# Minibinder edits against ribonuclease P protein

The target is the ribonuclease P protein component from Actinomycetota.

Target sequence: MAGPGEGNPSRPRRKRRRLSRSGEFDKVYREGKSHASRHLVVYSFPRTGDGEEPRLGISVGRKVGGAVDRNRVKRLLREAFWATVGELPTGYDFVIVARPAAGALAAEEGERGIATALAEVLEGAGLAGGAPS

Starting binder: QGYEYFAENLEEAAAIFLLELSLQIDVSEEVAEKALELGKIEDPSEFMDAMLEILKENGFDVEIQ

Predicted structure:
Amino acid sequence: MAGPGEGNPSRPRRKRRRLSRSGEFDKVYREGKSHASRHLVVYSFPRTGDGEEPRLGISVGRKVGGAVDRNRVKRLLREAFWATVGELPTGYDFVIVARPAAGALAAEEGERGIATALAEVLEGAGLAGGAPS
Amino acid sequence: QGYEYFAENLEEAAAIFLLELSLQIDVSEEVAEKALELGKIEDPSEFMDAMLEILKENGFDVEIQ
């Protein structure tokens, strides 16, 4: 299984070269992940307790648009997330941060555009999308 | 194509969070320090809560479900 697409070598996945791969393997099972796409950033956090349902944080910055636009993006993300939560790994909480392009996406493609962008970022993070059926 | 960011631990997640924050707002030295201090948090749930607070303090609309 190859790494992700072309990453910026000076930046992203592991800024610290001190980590060994065997040590990183053990920690990866217990650490959070993050992934950014054009429209969204997703963070996942392993839960240390026995919670049943994931917590979802949604964050929308001012560059997304005015208050009406930001509220729409939040609502669409909330609805899209809970519609797909059954396909996500259990034992995690999630934060989704809307990037500025999400405002235009919501305005131009509405619910469908936001749902597609969410599915894509979750698949890119390795959190969803492996399902055949 | 594209620039994908993967954090494999909370220290890396804090660095990515600061990077993403700086793409959306002008990050003061104080805010940058707060974001990097997230990396000292060992409990992922506590990290998440602290990250969301930084976002609220810096003009993001934040909703928790």

All structures here are computer models, and the binding outcomes are predicted from them rather than measured.

## Step 1: E8D, I16N, M51L and D61E

In the starting binder, E8 rests against target V28, and I16 grazes target P12, S34 and Y43. M51 lies on target Y43, F45 and V95. D61 pairs its backbone with target V60, contacts K74 and forms a salt bridge with R70.

With all four edited, the design is far less likely to bind, by the model. It has no reliable placement on the target, so contacts cannot show which edit is responsible.

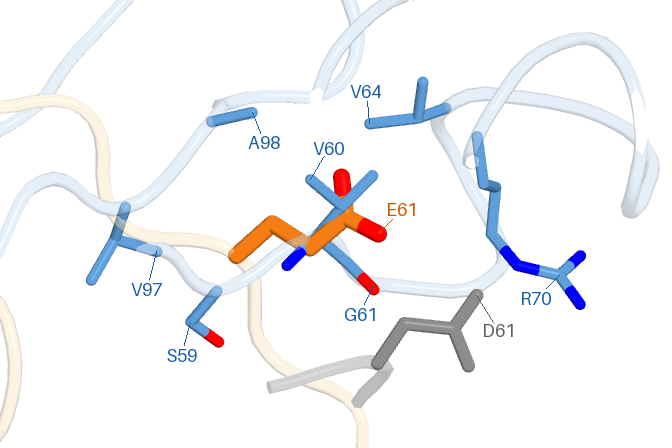
D61E overlaid on the earlier pose, with the old side chain gray, the new one orange, and target S59, V60, G61, V64, R70, V97 and A98 blue. Only one of the repeated predictions is pictured each time, with dashes for its possible hydrogen bonds; only those that persist from model to model count as bonds in the text.

## Step 2: M51L

M51L alone changes the helix 3 methionine that contacts target Y43, F45 and V95. The edit is predicted to be severely damaging, and the starting design remains the running best. Again the model finds no dependable pose. Leucine is also hydrophobic, so this patch may need methionine's slender, flexible shape.

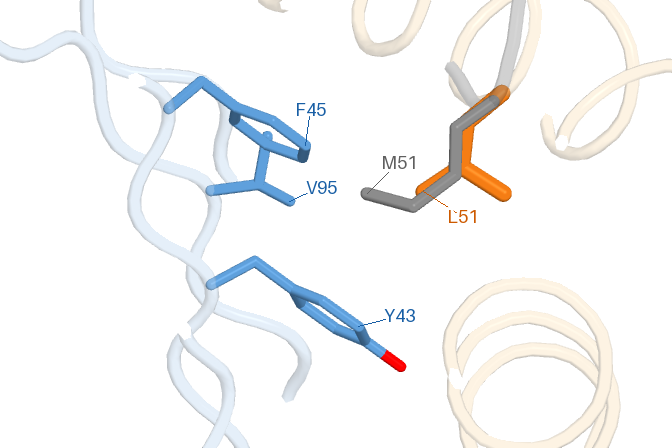
M51L superimposed on the earlier pose, beside target Y43, F45 and V95.

## Step 3: I64V

Binder I64, in strand 2, only brushes target L56 and G57. Trimming it to valine gives a better predicted binder, which becomes the running best. V64 keeps the same light contacts, while binder F6 gains one with target K33. Valine suits a strand, but the local contacts do not explain the improvement.

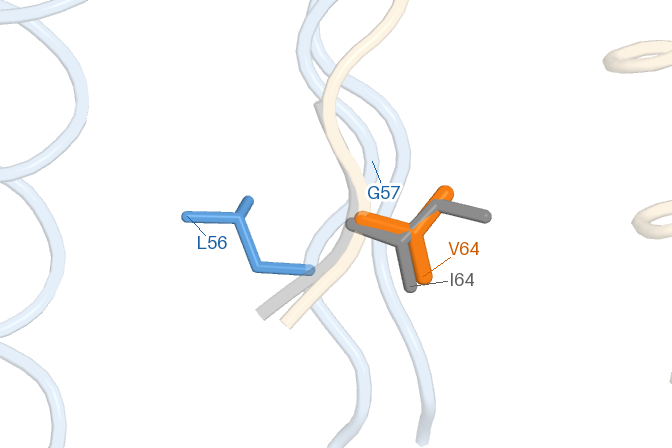
I64V with target L56 and G57.

## Step 4: F17M

F17, in binder helix 1, sits against target Y43. With methionine there, the design is expected to be a much weaker binder. M17 makes no lasting contact with the target, although binder F60 picks up target S59. Losing the ring's packing against the tyrosine is the likely cost.

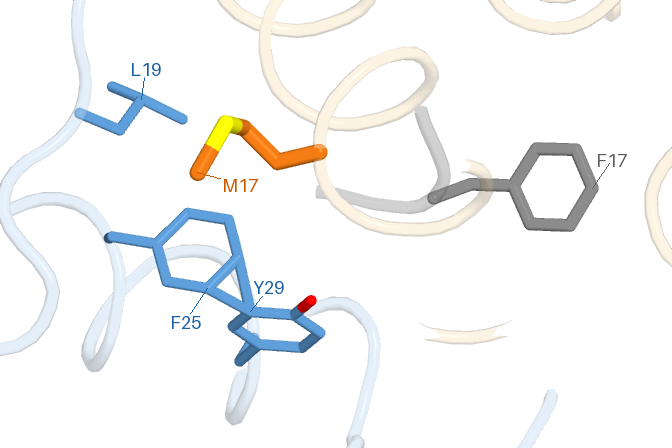
F17M with target L19, F25 and Y29, the old binder overlaid on the new pose.

## Step 5: Q24L

Binder Q24, also in helix 1, hydrogen-bonds to the backbone of target A98 and leans on P100. Q24L makes a far poorer predicted binder. Leucine still meets target P100, its backbone bonds to target K63, and binder D43 gains a hydrogen bond to target T48. These apparently cannot replace the bond made by glutamine's amide.

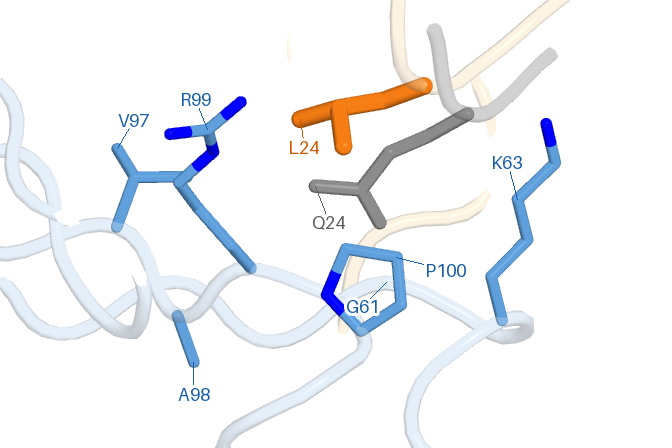
Q24L among target G61, K63, V97, A98, R99 and P100.

## Step 6: A15E

A15E adds a negative charge to binder helix 1, where the alanine has no persistent target contact. The edit is predicted to be tolerated, with essentially no change, and the running best keeps alanine. E15 also stays clear of the target, which probably explains the neutral result. Elsewhere, binder Q65 loses its packing with target W82.

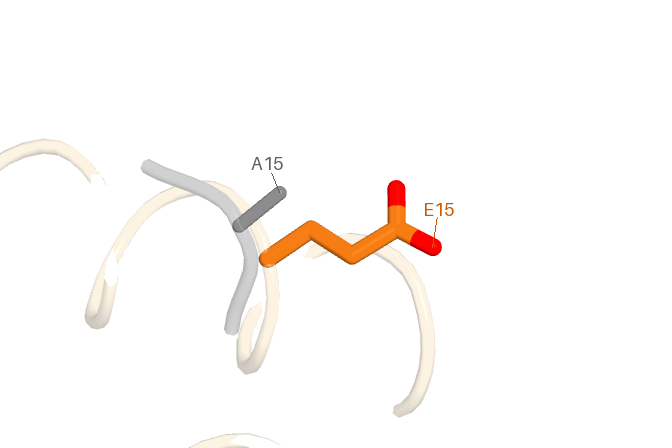
A15E, with no target residue near enough to draw.

## Step 7: Y5Q, E20L, L55E and E63R

Binder Y5 contacts target A36 and makes a backbone hydrogen bond to H35, while L55 skims target S59 and V97. E20 touches target V41 and forms a salt bridge with R99. E63 forms another with target R78 and pairs its backbone with I58.

Together these edits are predicted to be highly damaging, and no trustworthy pose emerges. Removing acidic partners of target arginines is a plausible cause, but no edit is isolated.

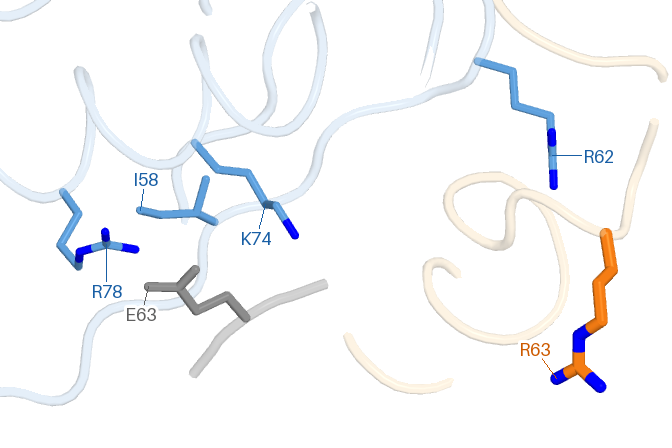
E63R placed on the earlier pose, with target I58, R62, K74 and R78.

## Step 8: L55V

L55, in binder helix 3, lies just within reach of target S59 and V97. By the model, the valine variant is much less likely to bind. V55 grazes only target S59, the binder shifts, and its Q65 stops packing against target R78. Leucine's reach, or its greater preference for helices, may help seat the binder.

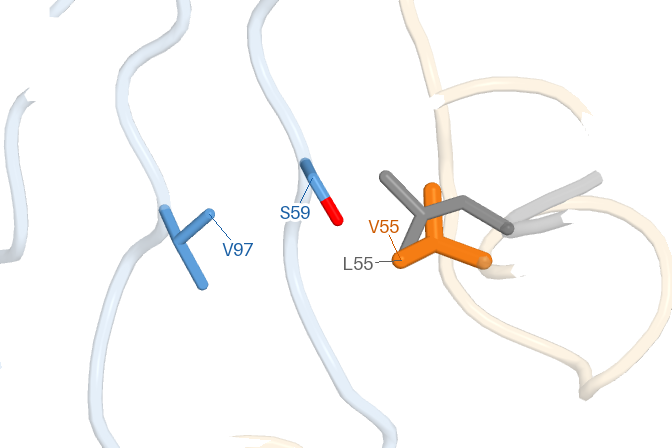
L55V near target S59 and V97.

## Step 9: F6M, S45D, L55E and F60L

Binder F6 rests on target K33, and F60 on target V60 and G61. S45 lightly touches target R47, R55 and D93, as L55 does target S59 and V97.

The combined variant is a much poorer predicted binder, and the model cannot place it with confidence. As in step 7, L55E could bring a charge near hydrophobic target V97, though the other edits may matter as much.

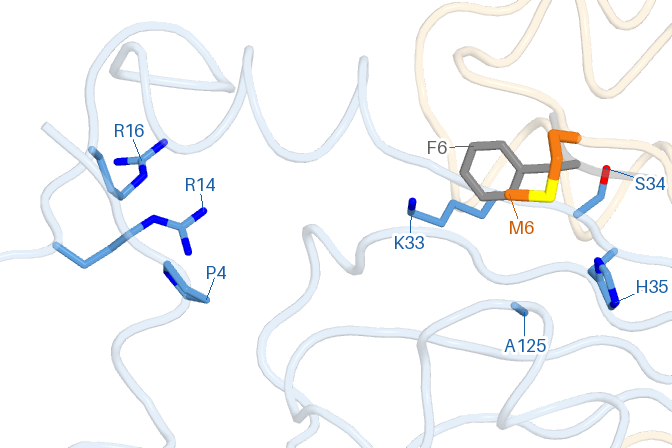
F6M with target P4, R14, R16, K33, S34, H35 and A125.

## Step 10: Q24F

This edit puts an aromatic ring in place of the binder glutamine that bonds to target A98 and touches P100. A far weaker binder is expected.

F24 settles against target V41, V97 and R99, and the pose moves. Binder L52 and F60 gain contacts, but L10 leaves target F45, E20 loses its salt bridge to target R99, and L23 its bond to target K63. As with leucine, hydrophobic packing seems a poor substitute for the amide's hydrogen bond.

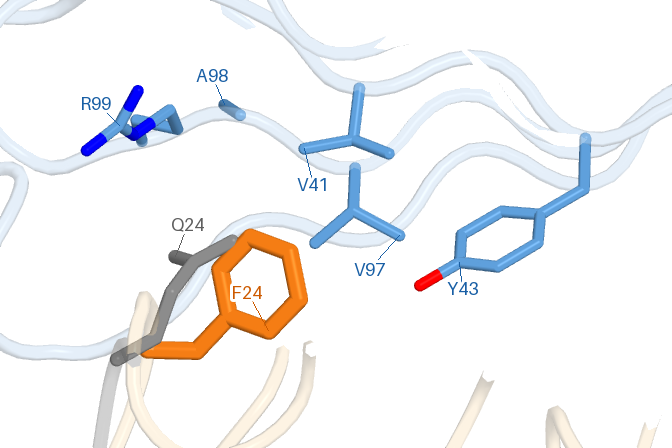
Q24F with target V41, Y43, V97, A98 and R99, the old binder superimposed on the new pose.

## Step 11: F17I

F17I replaces the binder ring lying against target Y43 with a branched aliphatic side chain. The edit is predicted to be damaging. I17 still reaches the tyrosine, but binder E4, F6 and D61 lose packing with target H35, K33 and R70, respectively. Keeping the tyrosine contact may be why isoleucine costs less than methionine, while phenylalanine appears to fit best.

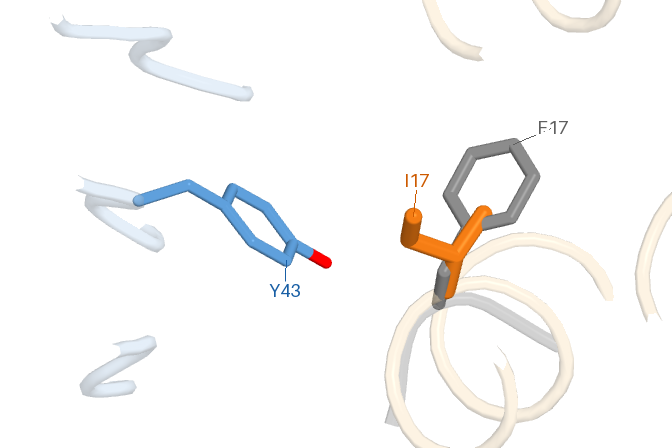
F17I beside target Y43.

## Step 12: F6H

F6, in binder strand 1, leans on target K33. Histidine makes the design more likely to bind, by the model, and F6H joins I64V in the running best.

H6 hydrogen-bonds to the backbones of target S34 and G124 and contacts A125. Backbone hydrogen bonds also appear from binder Y3, Y5 and N9 to target R99, A36 and G32, respectively, though binder E4 leaves target H35. A ring with polar nitrogens can make bonds that phenylalanine cannot, and it probably helps align this strand with the target's.

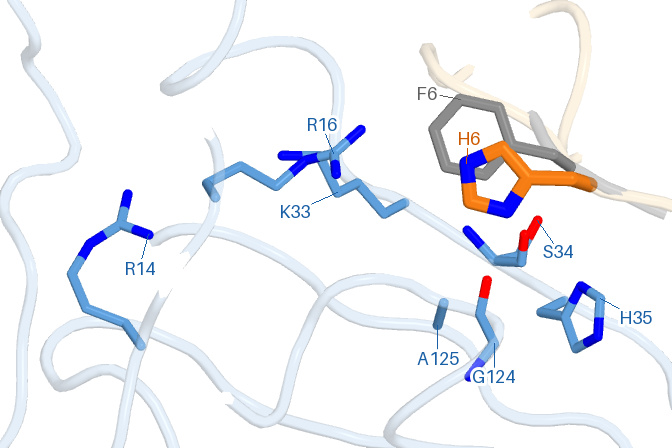
F6H with target R14, R16, K33, S34, H35, G124 and A125.

## Step 13: E63R

Binder E63, in strand 2, pairs its backbone with target I58 and forms a salt bridge with R78. Reversing its charge is predicted to be very damaging. R63 retains the backbone bond but sits close to the positive target R78. The pose shifts, and the newly gained bonds from binder Y3, Y5 and H6 to target R99, A36 and S34 disappear. Repulsion replacing attraction is the likely cause.

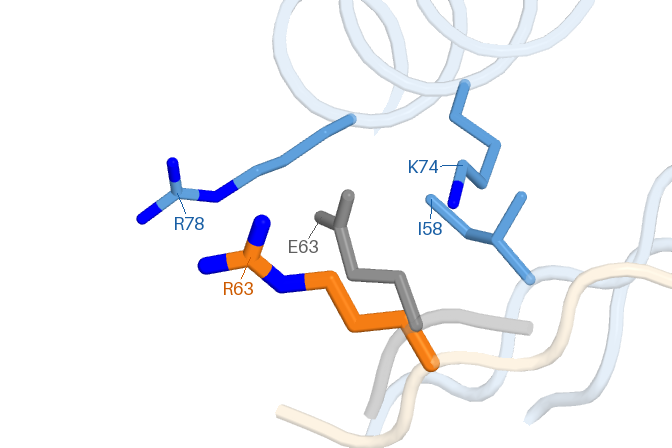
E63R with target I58, K74 and R78.

## Step 14: D61V

On the same binder strand, D61 bonds backbone to backbone with target V60 and lies against R70 and K74, forming a salt bridge with the arginine. D61V is expected to give a much weaker binder, and the model settles on no convincing pose. Valine is a good strand residue, but this basic patch probably needs a negative charge.

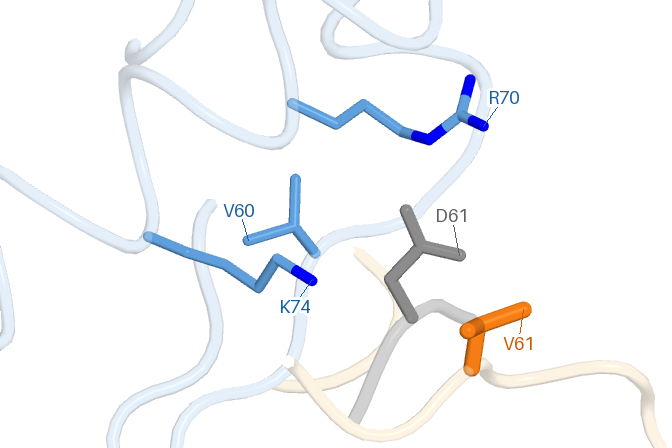
D61V overlaid on the earlier pose, with target V60, R70 and K74.

## Step 15: E42M

E42 sits in a binder loop, in marginal contact with target R30. The methionine variant is a far poorer predicted binder. M42 has no stable target contact, and binder Y3 loses its backbone bond to target R99. These small changes do not explain so large a drop.

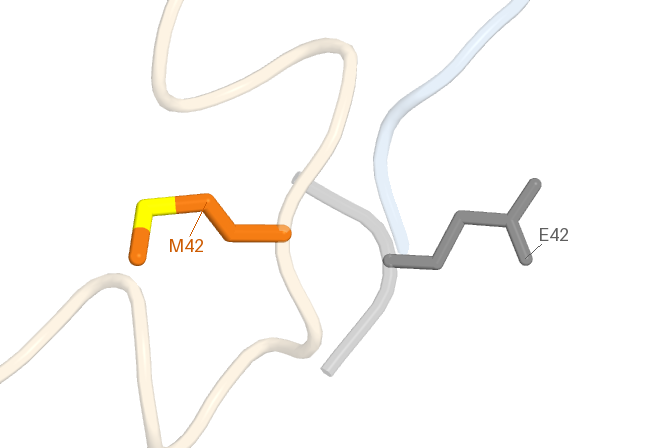
E42M, with the old binder laid over the new pose and no target residue close enough to show.

## Step 16: G2E, A15E, I16F and V31T

Binder G2, A15 and V31 make no sustained contact with the target, while I16, in helix 1, brushes target S34, V41 and Y43. The set is predicted to be advantageous, and all four edits enter the running best.

E2, E15 and T31 stay off the target, and F16 only grazes target Y43. Binder E4, L10 and A13 gain packing with target S37, G32 and Y43, respectively, while N9 loses its bond to target G32. Slightly closer seating may account for the gain, which cannot be assigned to any one edit.

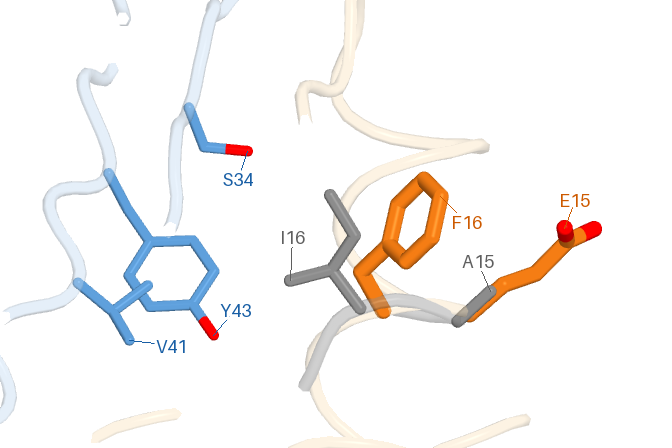
I16F and A15E with target S34, V41 and Y43.

## Step 17: E42K

In the running best, binder E42 now has no consistent target contact. With lysine there, the design is about as likely to bind, by the model, and the edit is not carried forward. K42 just reaches target R30. A negative charge therefore seems unnecessary here, and its loss is an unlikely explanation for step 15.

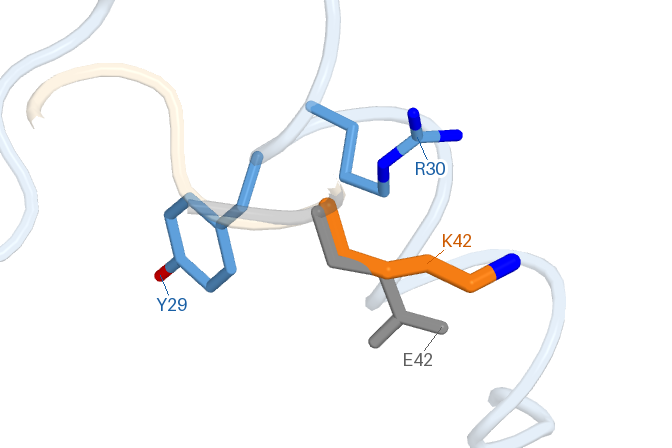
E42K near target Y29 and R30.

## Step 18: E4M, L23K, E42V and M51Y

Binder E4 touches target S37, L23 makes a backbone bond to target K63, E42 stays off the target, and M51 lies on target Y43 and F45. The edited design is expected to be a far weaker binder.

M4 contacts target H35, and V42 remains free. K23 keeps the backbone bond but brings positive charge near target R99. Y51 hydrogen-bonds to target Y43 and packs against it, F45 and V95. Binder F16 gains packing, but Y3 loses its bond to target R99, and Y5 its bond to H35 and packing with A36. Repulsion at binder position 23 or bulk at 51 could contribute, but their effects cannot be separated.

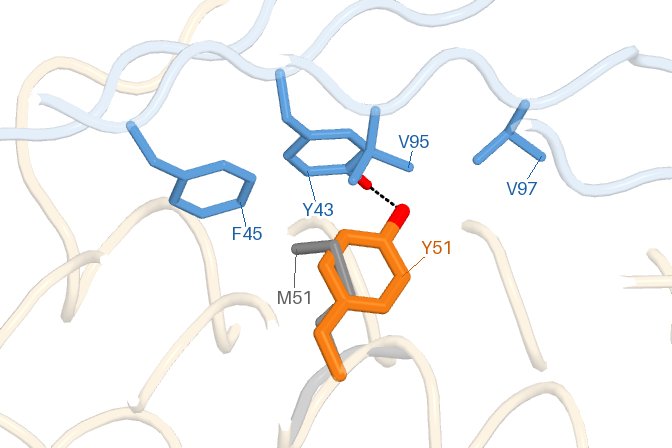
M51Y with target Y43, F45, V95 and V97.

## Step 19: Y5E, E20D, F47Y and E63S

Binder Y5 makes backbone bonds to target H35 and A36 and rests on the latter, while F47 meets target F45. E20 contacts target V41 and forms a salt bridge with R99. E63 pairs with the backbone of target I58 and forms a salt bridge with R78. The variant is a poorer predicted binder and is not kept.

E5 retains only the backbone bond to target A36, D20 only the salt bridge, and S63 only its backbone pairing. Y47 still meets target F45. Binder F16 gains packing, but E4, H6 and A13 lose contact with target S37, G124 and Y43. The decline may reflect several side-chain losses together.

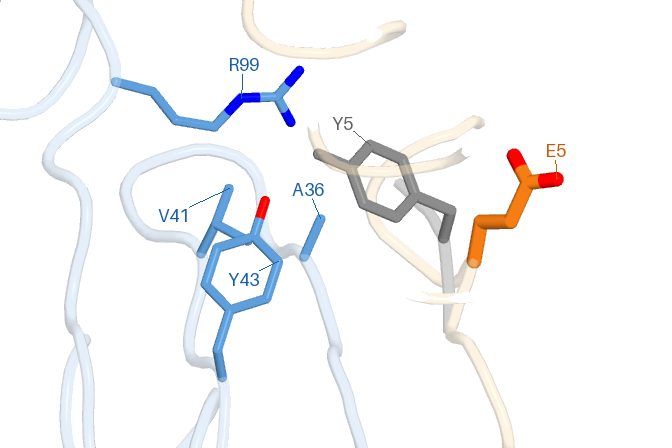
Y5E with target A36, V41, Y43 and R99.

## The resulting design

The overall best comes from step 16 and carries G2E, F6H, A15E, I16F, V31T and I64V. It is a far better predicted binder than the start, with a confidently modelled interface.

Final sequence: QEYEYHAENLEEAAEFFLLELSLQIDVSEETAEKALELGKIEDPSEFMDAMLEILKENGFDVEVQ

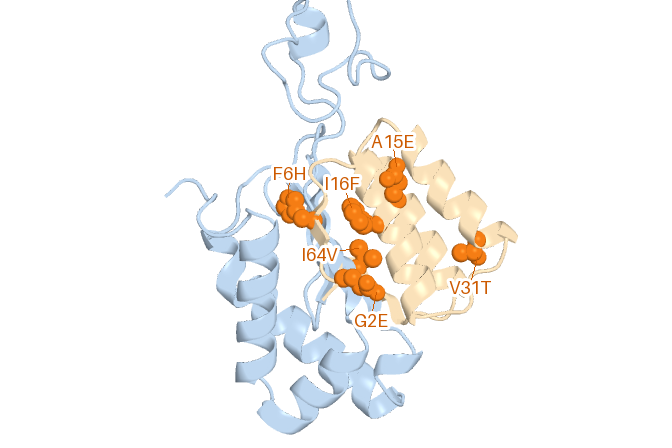
The whole final complex, with the target pale blue, the binder pale orange and side chains that differ from the start as orange spheres.

## What this target wants from a binder

The predictions favor backbone pairing on both sides of a hydrophobic center. Binder Y5 and A7 pair with target A36 and S34, helped by a hydrogen-bonding histidine at position 6. Binder D61, E63 and Q65 pair with target V60, I58 and L56, with valine preferred to isoleucine at 64.

In the center, binder L10, A13, F17, P44, F47, M48, M51 and L52 cover target Y43, F45 and V95. Shape appears to matter: the model prefers phenylalanine at 17, methionine at 51 and leucine at nearby 55 to the other hydrophobic residues tried.

Around this patch, the favored design sets acidic E20, D49, D61 and E63 against target R99, R55, R70 and R78, and offers the Q24 amide to the backbone of target A98. The predictions argue against a positive charge at binder position 63, hydrophobic replacements at 24 or 61, and, for unclear reasons, methionine at 42.